Mutating a minibinder against Ambispora 12051_t:CDS:1

The target is 12051_t:CDS:1, a protein from Ambispora.

Target sequence, possibly a single domain: MFRHKIIRIQTASRKACISYDAPSHLSITWGKLTVTKLHNEGRQLWSLVPATAPNQTDGLWLINVDANLALRYDLDTGDIFPAPLDKKDMSFVWSVNRIQVWKDQEDYAFSPIGKPHRRMTTEVVEVPAFSNGTVCHAIHIMNIRLVGDAGSPANQAWVIKPEVLPSLTPEKAITDSPIYAVGAY

Starting binder sequence: MKYSSHRSIYRAIRIISKFFKKVKNGEEIPKEEIKEVIDLVEFIIKEGGDSEYLEDFLKFLKSLLK

The two are predicted to dock like this:
């Protein structure tokens, strides 16, 4: 069970995880959600908290440890973004469901409560890099949003890695893995 | 930072990406559409987003109106 655990939410490849803040090298960084390679900062740590909504007992709040902001969704646009938790707002309430994409790992889907066929999905977004207002090359950003689950796409599969505190168990350090893990779902 | 700014930042990235795809594909973009994107980007900058990247995008958009 993941309730009251501090976790990382990793892509199925385990090369990247959901982070509150974008890497600064993108020059568009300001308090946003990205999928970036692993590091030891609290911006990649999430607390799974049982939602205490009056009529809901199976839902979870996803709270970023560093920012103390909860993940919120917009069903109309598919956007996922951090916001101050409102305990009465059901758009903060998630379900975590076991799925099976890879034979040798436990994959999970994150869905709006009551909408199991809408899933948290990695999205690769291509944007221009600028030099003095002139496009100089393309860069890729990995974001998250809600997408339907037709065909069980691999970019909707997540690995939940618990953080054990206080722990002396070694974890793999952030390695040479690319920040933009295109195709590394 | 305000939480409305977080939503605006994510919206901006999608808008930039969609617009960039049209430019890369050589699609003719009506001047009215370019002006609408300019207005939206200016609104997002005013909401307190990091403006360096968005200012460059704005400069690029304005260059397309000439």

All structures and binding outcomes here are computed predictions, and none has been measured.

Trial 1. The binder's arginine 7 changes to threonine, and tyrosine 10 to phenylalanine. Arg7, in the opening loop, forms a salt bridge with target Asp74, while Tyr10, in helix 1, hydrogen-bonds to target Leu33's backbone. Predicted affinity is about level, so the starting design remains the reference, the best so far. Both polar contacts vanish, but Phe10 settles against target Tyr20, Phe81 and Pro82, which may compensate.

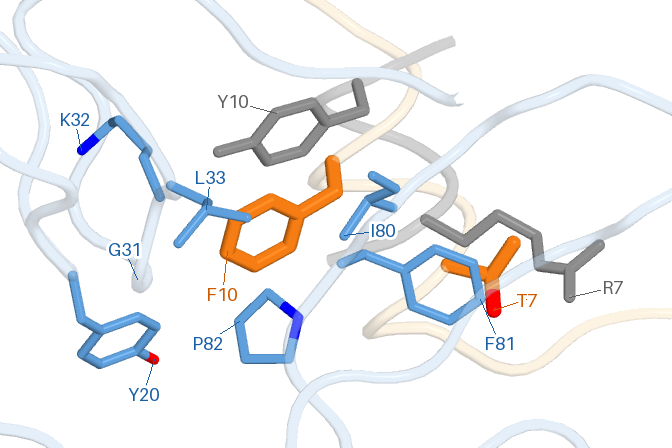
Tyrosine 10 to phenylalanine and arginine 7 to threonine near target Tyr20, Leu33 and Phe81, with old side chains gray, new ones orange and target residues blue. Only one of the repeated predictions is pictured each time, with dashes for its possible hydrogen bonds; the text counts only contacts that most of the models share.

Trial 2. Phenylalanine 20 goes to methionine, and phenylalanine 57 to tyrosine. From helix 1, Phe20 covers target Glu126, Val127, Pro128, Val135 and Ala138; from helix 3, Phe57 meets target Phe130. The design ranks far worse and cannot be placed reliably on the target. This largely nonpolar patch may disfavor the lost ring, the added hydroxyl, or both.

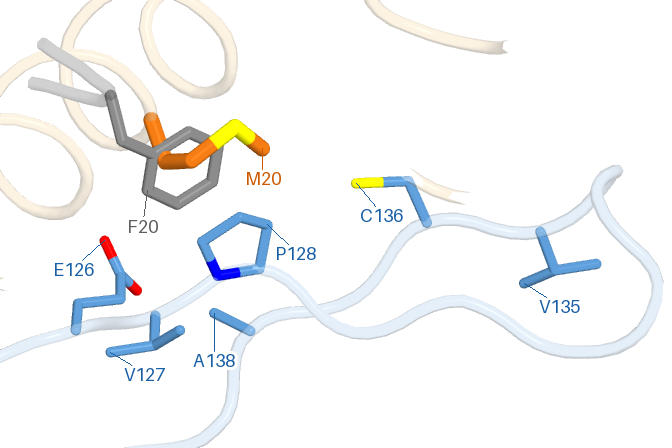
Phenylalanine 20 to methionine, with target Val127, Pro128 and Val135.

Trial 3. The mutations are tyrosine 10 to asparagine and aspartate 56 to glutamine. Tyr10 lies against target Lys32 and Asn143, and Asp56, in helix 3, against target Phe130 and Gly133. The modelled interface improves, making this the reference. Asn10 hydrogen-bonds to target Lys32 and the Ile80 backbone, while Gln56 stays on Phe130. A small amide may suit the polar groups around position 10, though either mutation could be responsible.

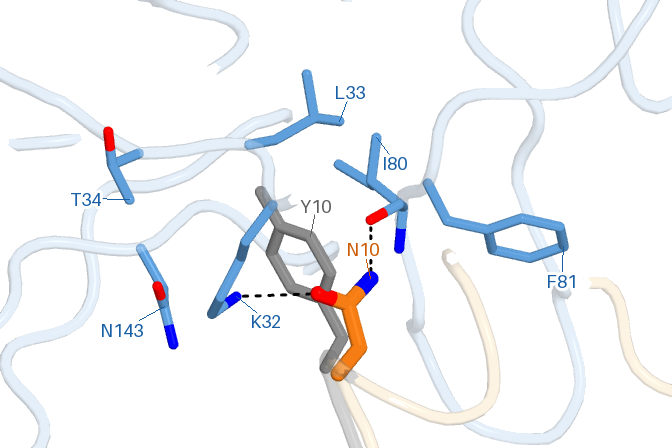
Tyrosine 10 to asparagine, with target Lys32, Ile80 and Asn143.

Trial 4. Phenylalanine 20 changes to tryptophan, and leucine 40 to tyrosine. Phe20 sits on the patch around target Pro128; Leu40, in helix 2, has no lasting target contact. Predicted affinity rises sharply, and both mutations join the reference. Trp20 covers much the same patch, Tyr40 remains unengaged, and the binder shifts, bringing its Ile9 onto target Ile28 and Lys32. The larger ring plausibly seats helix 1 better, but its effect is not isolated.

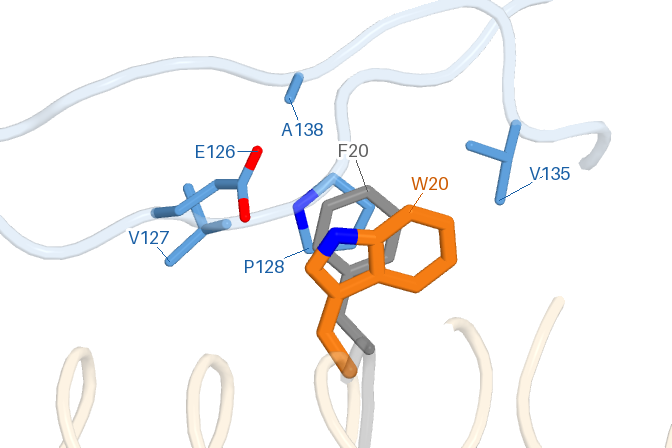
Phenylalanine 20 to tryptophan, with target Glu126, Pro128 and Val135.

Trial 5. In helix 1, asparagine 10 goes to glutamate and lysine 24 to arginine. Asn10 now hydrogen-bonds to target Ile144's backbone, and Lys24 pairs with target Glu126. The modelled interaction gets much weaker. Arg24 keeps the salt bridge, whereas Glu10 switches to target Leu33. A charge may be costly where a neutral amide could both donate and accept hydrogen bonds.

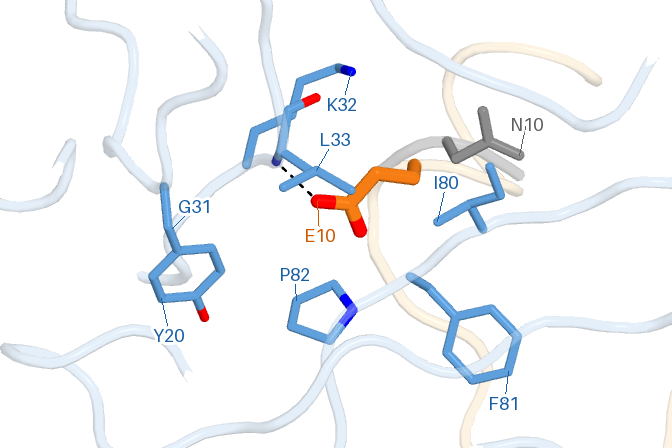
Asparagine 10 to glutamate, with target Lys32, Leu33 and Ile80.

Trial 6. Next come isoleucine 16 to methionine and glycine 49 to tryptophan. Ile16, in helix 1, rests on target Val127, while the loop residue Gly49 grazes target Trp30. This design is predicted to bind worse. Trp49 gains contact with target Trp30 and Gly31, but the binder shifts and Met16 has no steady partner. The added bulk may displace more useful packing than it supplies.

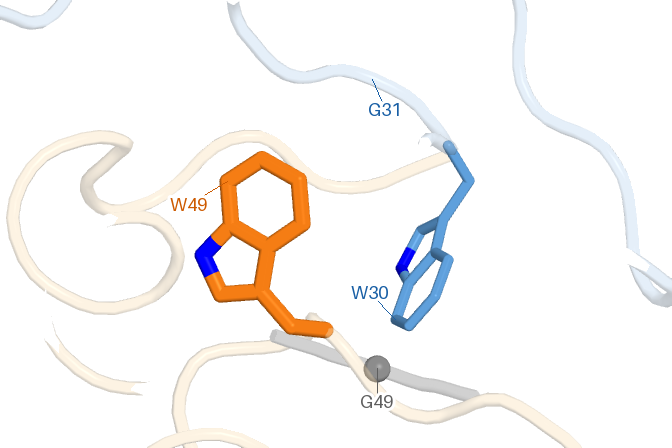
Glycine 49 to tryptophan near target Trp30 and Gly31, with the old binder overlaid on the new pose.

Trial 7. Serine 8 changes to alanine, and arginine 14 to lysine. Ser8, in the opening loop, touches target Phe81; Arg14, in helix 1, forms a salt bridge with target Asp79. Predicted affinity falls steeply. The binder moves, Ala8 disengages, and Lys14 only brushes target Glu123. Positive charge alone may be no substitute for arginine's reach and hydrogen bonding.

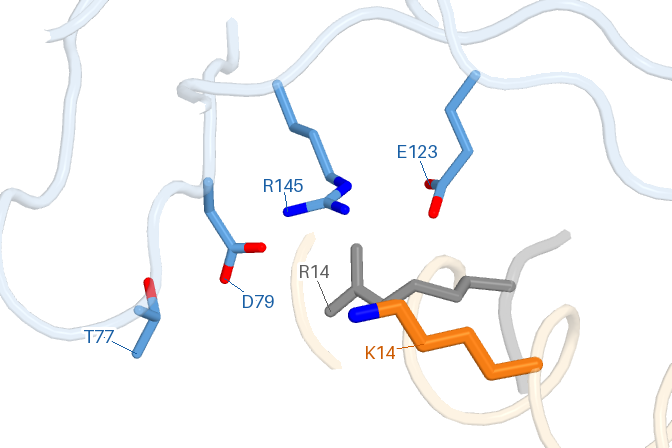
Arginine 14 to lysine, with target Asp79, Glu123 and Arg145.

Trial 8. The mutations are glycine 48 to alanine and lysine 59 to glutamate. Gly48, ending helix 2, hydrogen-bonds through its backbone to target Thr29 and Trp30; Lys59, in helix 3, touches target Gly133. The modelled interface deteriorates markedly. Those contacts disappear as the binder shifts, leaving Ala48 skimming target Pro23. Even a methyl group may obstruct this close approach, although the charge reversal could also matter.

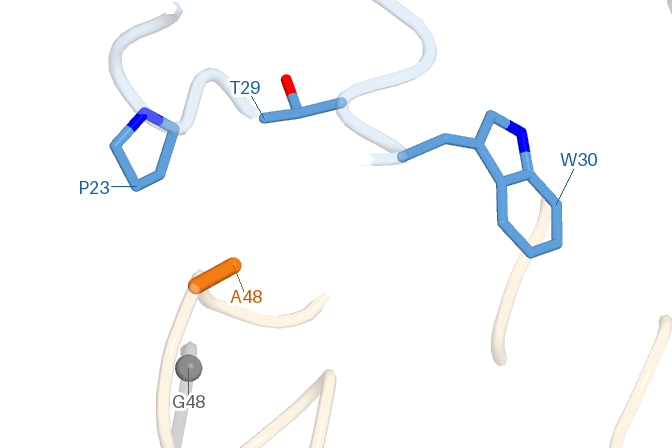
Glycine 48 to alanine, with target Pro23, Thr29 and Trp30.

Trial 9. Serine 4 goes to isoleucine, and isoleucine 13 to alanine. The loop residue Ser4 scarcely reaches target Phe81, while Ile13, in helix 1, presses against target Ile141 and Asn143. The result ranks far worse. Ile4 finds no steady partner, and Ala13 makes only glancing contacts. Shortening residue 13 probably leaves the middle of the interface underfilled.

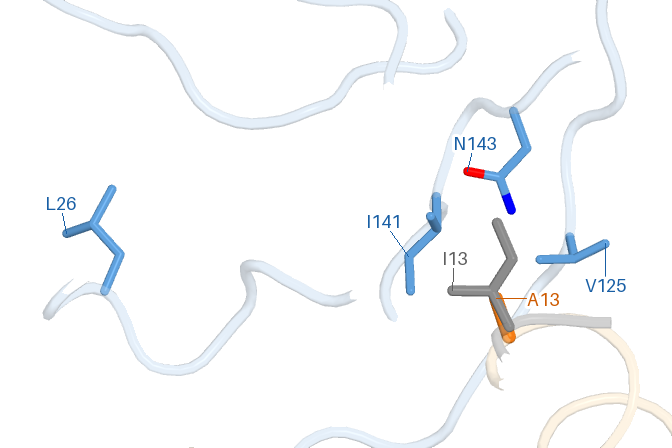
Isoleucine 13 to alanine, with target Leu26, Ile141 and Asn143.

Trial 10. Tryptophan 20 changes to phenylalanine, and glutamine 56 to asparagine. Trp20 covers the target's Pro128 patch; Gln56 touches target Phe130 and hydrogen-bonds to the Gly133 backbone. The modelled interaction becomes far weaker. Phe20 still occupies the patch, but Asn56 lacks the hydrogen bond, and binder Ile9 and Ile13 lose some packing. The smaller side chains may alter how the whole binder sits.

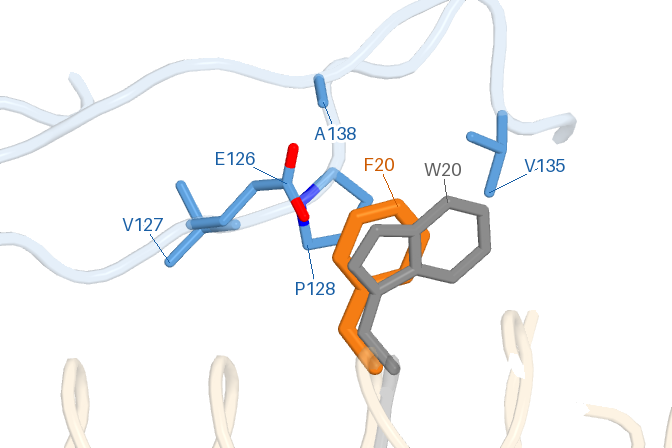
Tryptophan 20 to phenylalanine, with target Pro128, Val135 and Ala138.

Trial 11. Asparagine 10 to tyrosine is paired with tryptophan 20 to phenylalanine. In the reference, Asn10 bonds to target Ile144's backbone and Trp20 lies over target Pro128. Predicted affinity falls a long way. Tyr10 trades that bond for contacts including target Phe81 and Pro82, while Phe20 stays on its patch. Two large losses involving Phe20 suggest a preference for tryptophan, though neither tests it alone.

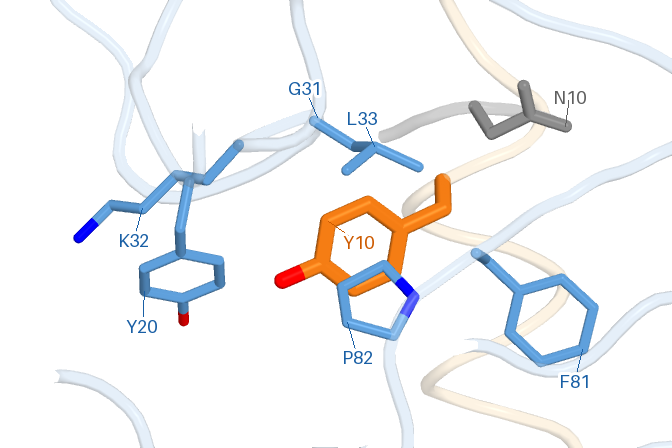
Asparagine 10 to tyrosine near target Lys32, Phe81 and Pro82, with the old binder overlaid on the new pose.

Trial 12. Lysine 24 goes to arginine, and phenylalanine 57 to glutamate. Lys24 pairs with target Glu126, and Phe57 leans on target Pro128 and Phe130. The design is predicted to bind much worse, with no dependable pose from which to read contacts. Placing a carboxylate against nonpolar rings is a likely cause, but Arg24, also present in trial 5, cannot be cleared.

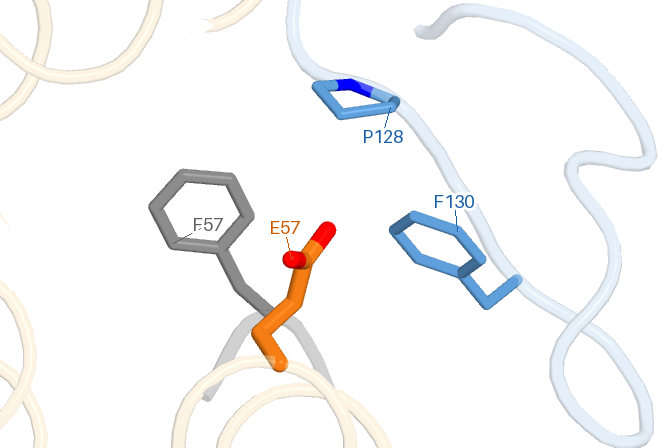
Phenylalanine 57 to glutamate, with target Pro128 and Phe130.

Trial 13. Serine 5 changes to lysine, and isoleucine 44 to valine. Ser5, in the opening loop, hydrogen-bonds to target Asp79; Ile44, in helix 2, rests on target Trp30. Predicted affinity rises, and this becomes the reference. Lys5 just grazes Trp30, and Val44 stays against it. Elsewhere, binder Ile9 reaches target Leu33, and binder Asn10 adds a backbone hydrogen bond to target Asn143. The mutated residues' own contacts do not explain the gain, which may be indirect.

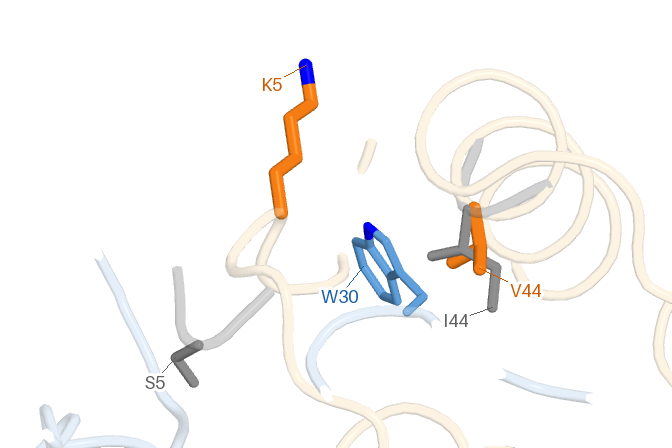
Serine 5 to lysine and isoleucine 44 to valine near target Trp30, with the old binder overlaid on the new pose.

Trial 14. The mutations are serine 17 to alanine and glutamate 47 to alanine. Ser17, in helix 1, touches target Val125 and hydrogen-bonds to the Glu126 backbone; Glu47, in helix 2, brushes target Trp30. The modelled interface deteriorates. Ala47 still brushes Trp30 and Ala17 keeps Val125, but the serine's hydrogen bond is gone, as is binder Asn10's bond to target Ile144. The missing hydroxyl probably contributes.

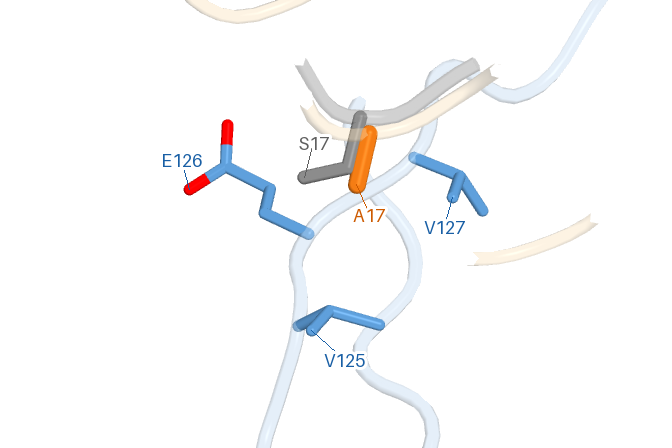
Serine 17 to alanine, with target Val125, Glu126 and Val127.

Trial 15. Serine 17 goes to lysine, and serine 51 to histidine. Ser17 bonds to target Glu126's backbone, while the loop residue Ser51 lightly touches target Ser27 and Ile28. This variant ranks far worse. Lys17 gains a salt bridge with target Glu123 and His51 skims target Trp30, but the backbone bond disappears and the binder shifts. Lysine may be too long for serine's snug position.

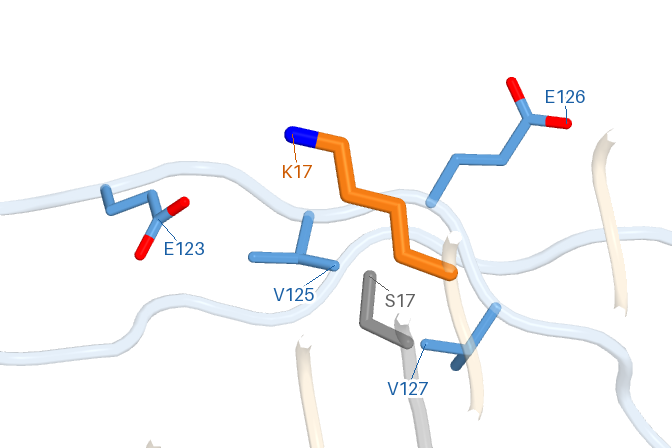
Serine 17 to lysine, with target Glu123, Val125 and Glu126.

Trial 16. Tyrosine 3 changes to leucine in the opening loop, and serine 63 to lysine in helix 3. Neither original residue contacts the target consistently. The modelled interaction gets weaker. Leu3 stays unengaged and Lys63 hardly reaches target Gly133, so local contacts offer little explanation. Farther away, binder Asn10 and Arg14 lose hydrogen bonds to target Asn143, which may matter more.

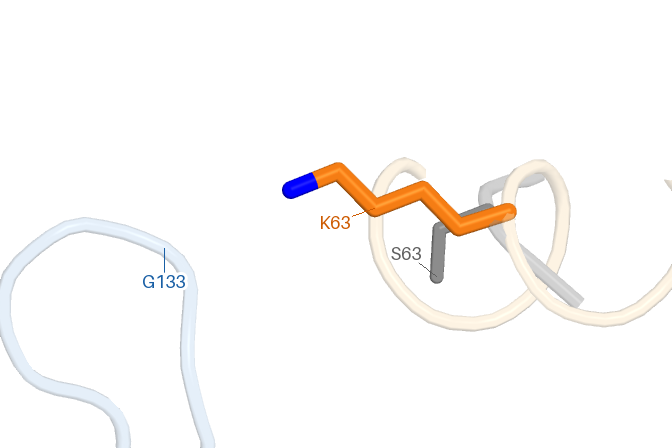
Serine 63 to lysine, with target Gly133.

The best design overall comes from trial 13 and carries Lys5, Asn10, Trp20, Tyr40, Val44 and Gln56. It ranks far better than the start, and its interface is predicted with confidence.

Final binder sequence: MKYSKHRSINRAIRIISKFWKKVKNGEEIPKEEIKEVIDYVEFVIKEGGDSEYLEQFLKFLKSLLK

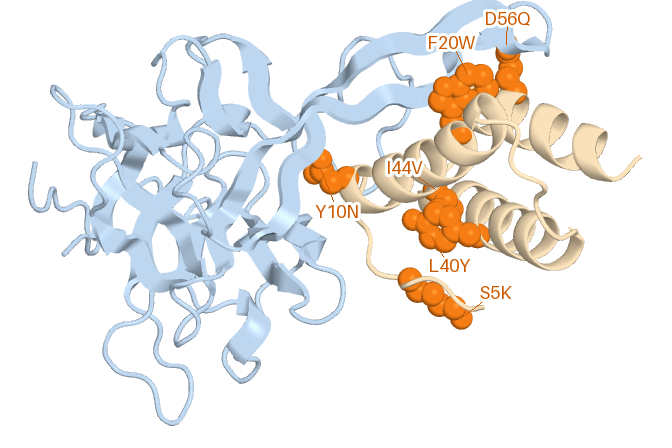
The final complex, with the target pale blue, the binder pale orange and side chains that differ from the start as orange spheres.

Against this target, the predictions favor a helix 1 that combines close packing with well-placed polar groups, although paired mutations leave individual contributions uncertain. For packing, that means branched nonpolar residues at 9 and 13, against target Ile28 and Ile141 respectively, and tryptophan at 20 over the target's Pro128 patch. For polar contacts, it means a small amide at 10 for target Asn143 and Ile144, arginine at 14 for target Asp79, and serine at 17 for target Glu126's backbone.

The other helices supply aromatic and nonpolar support: binder Tyr53, Phe57 and Phe60 gather around target Phe130, while binder Tyr40, Phe43 and Val44 meet target Trp30. The predictions disfavor designs with glutamate at binder positions 10 or 57, smaller side chains at 13 or 20, or extra bulk at 17, 48 or 49, even when that bulk brings a new contact.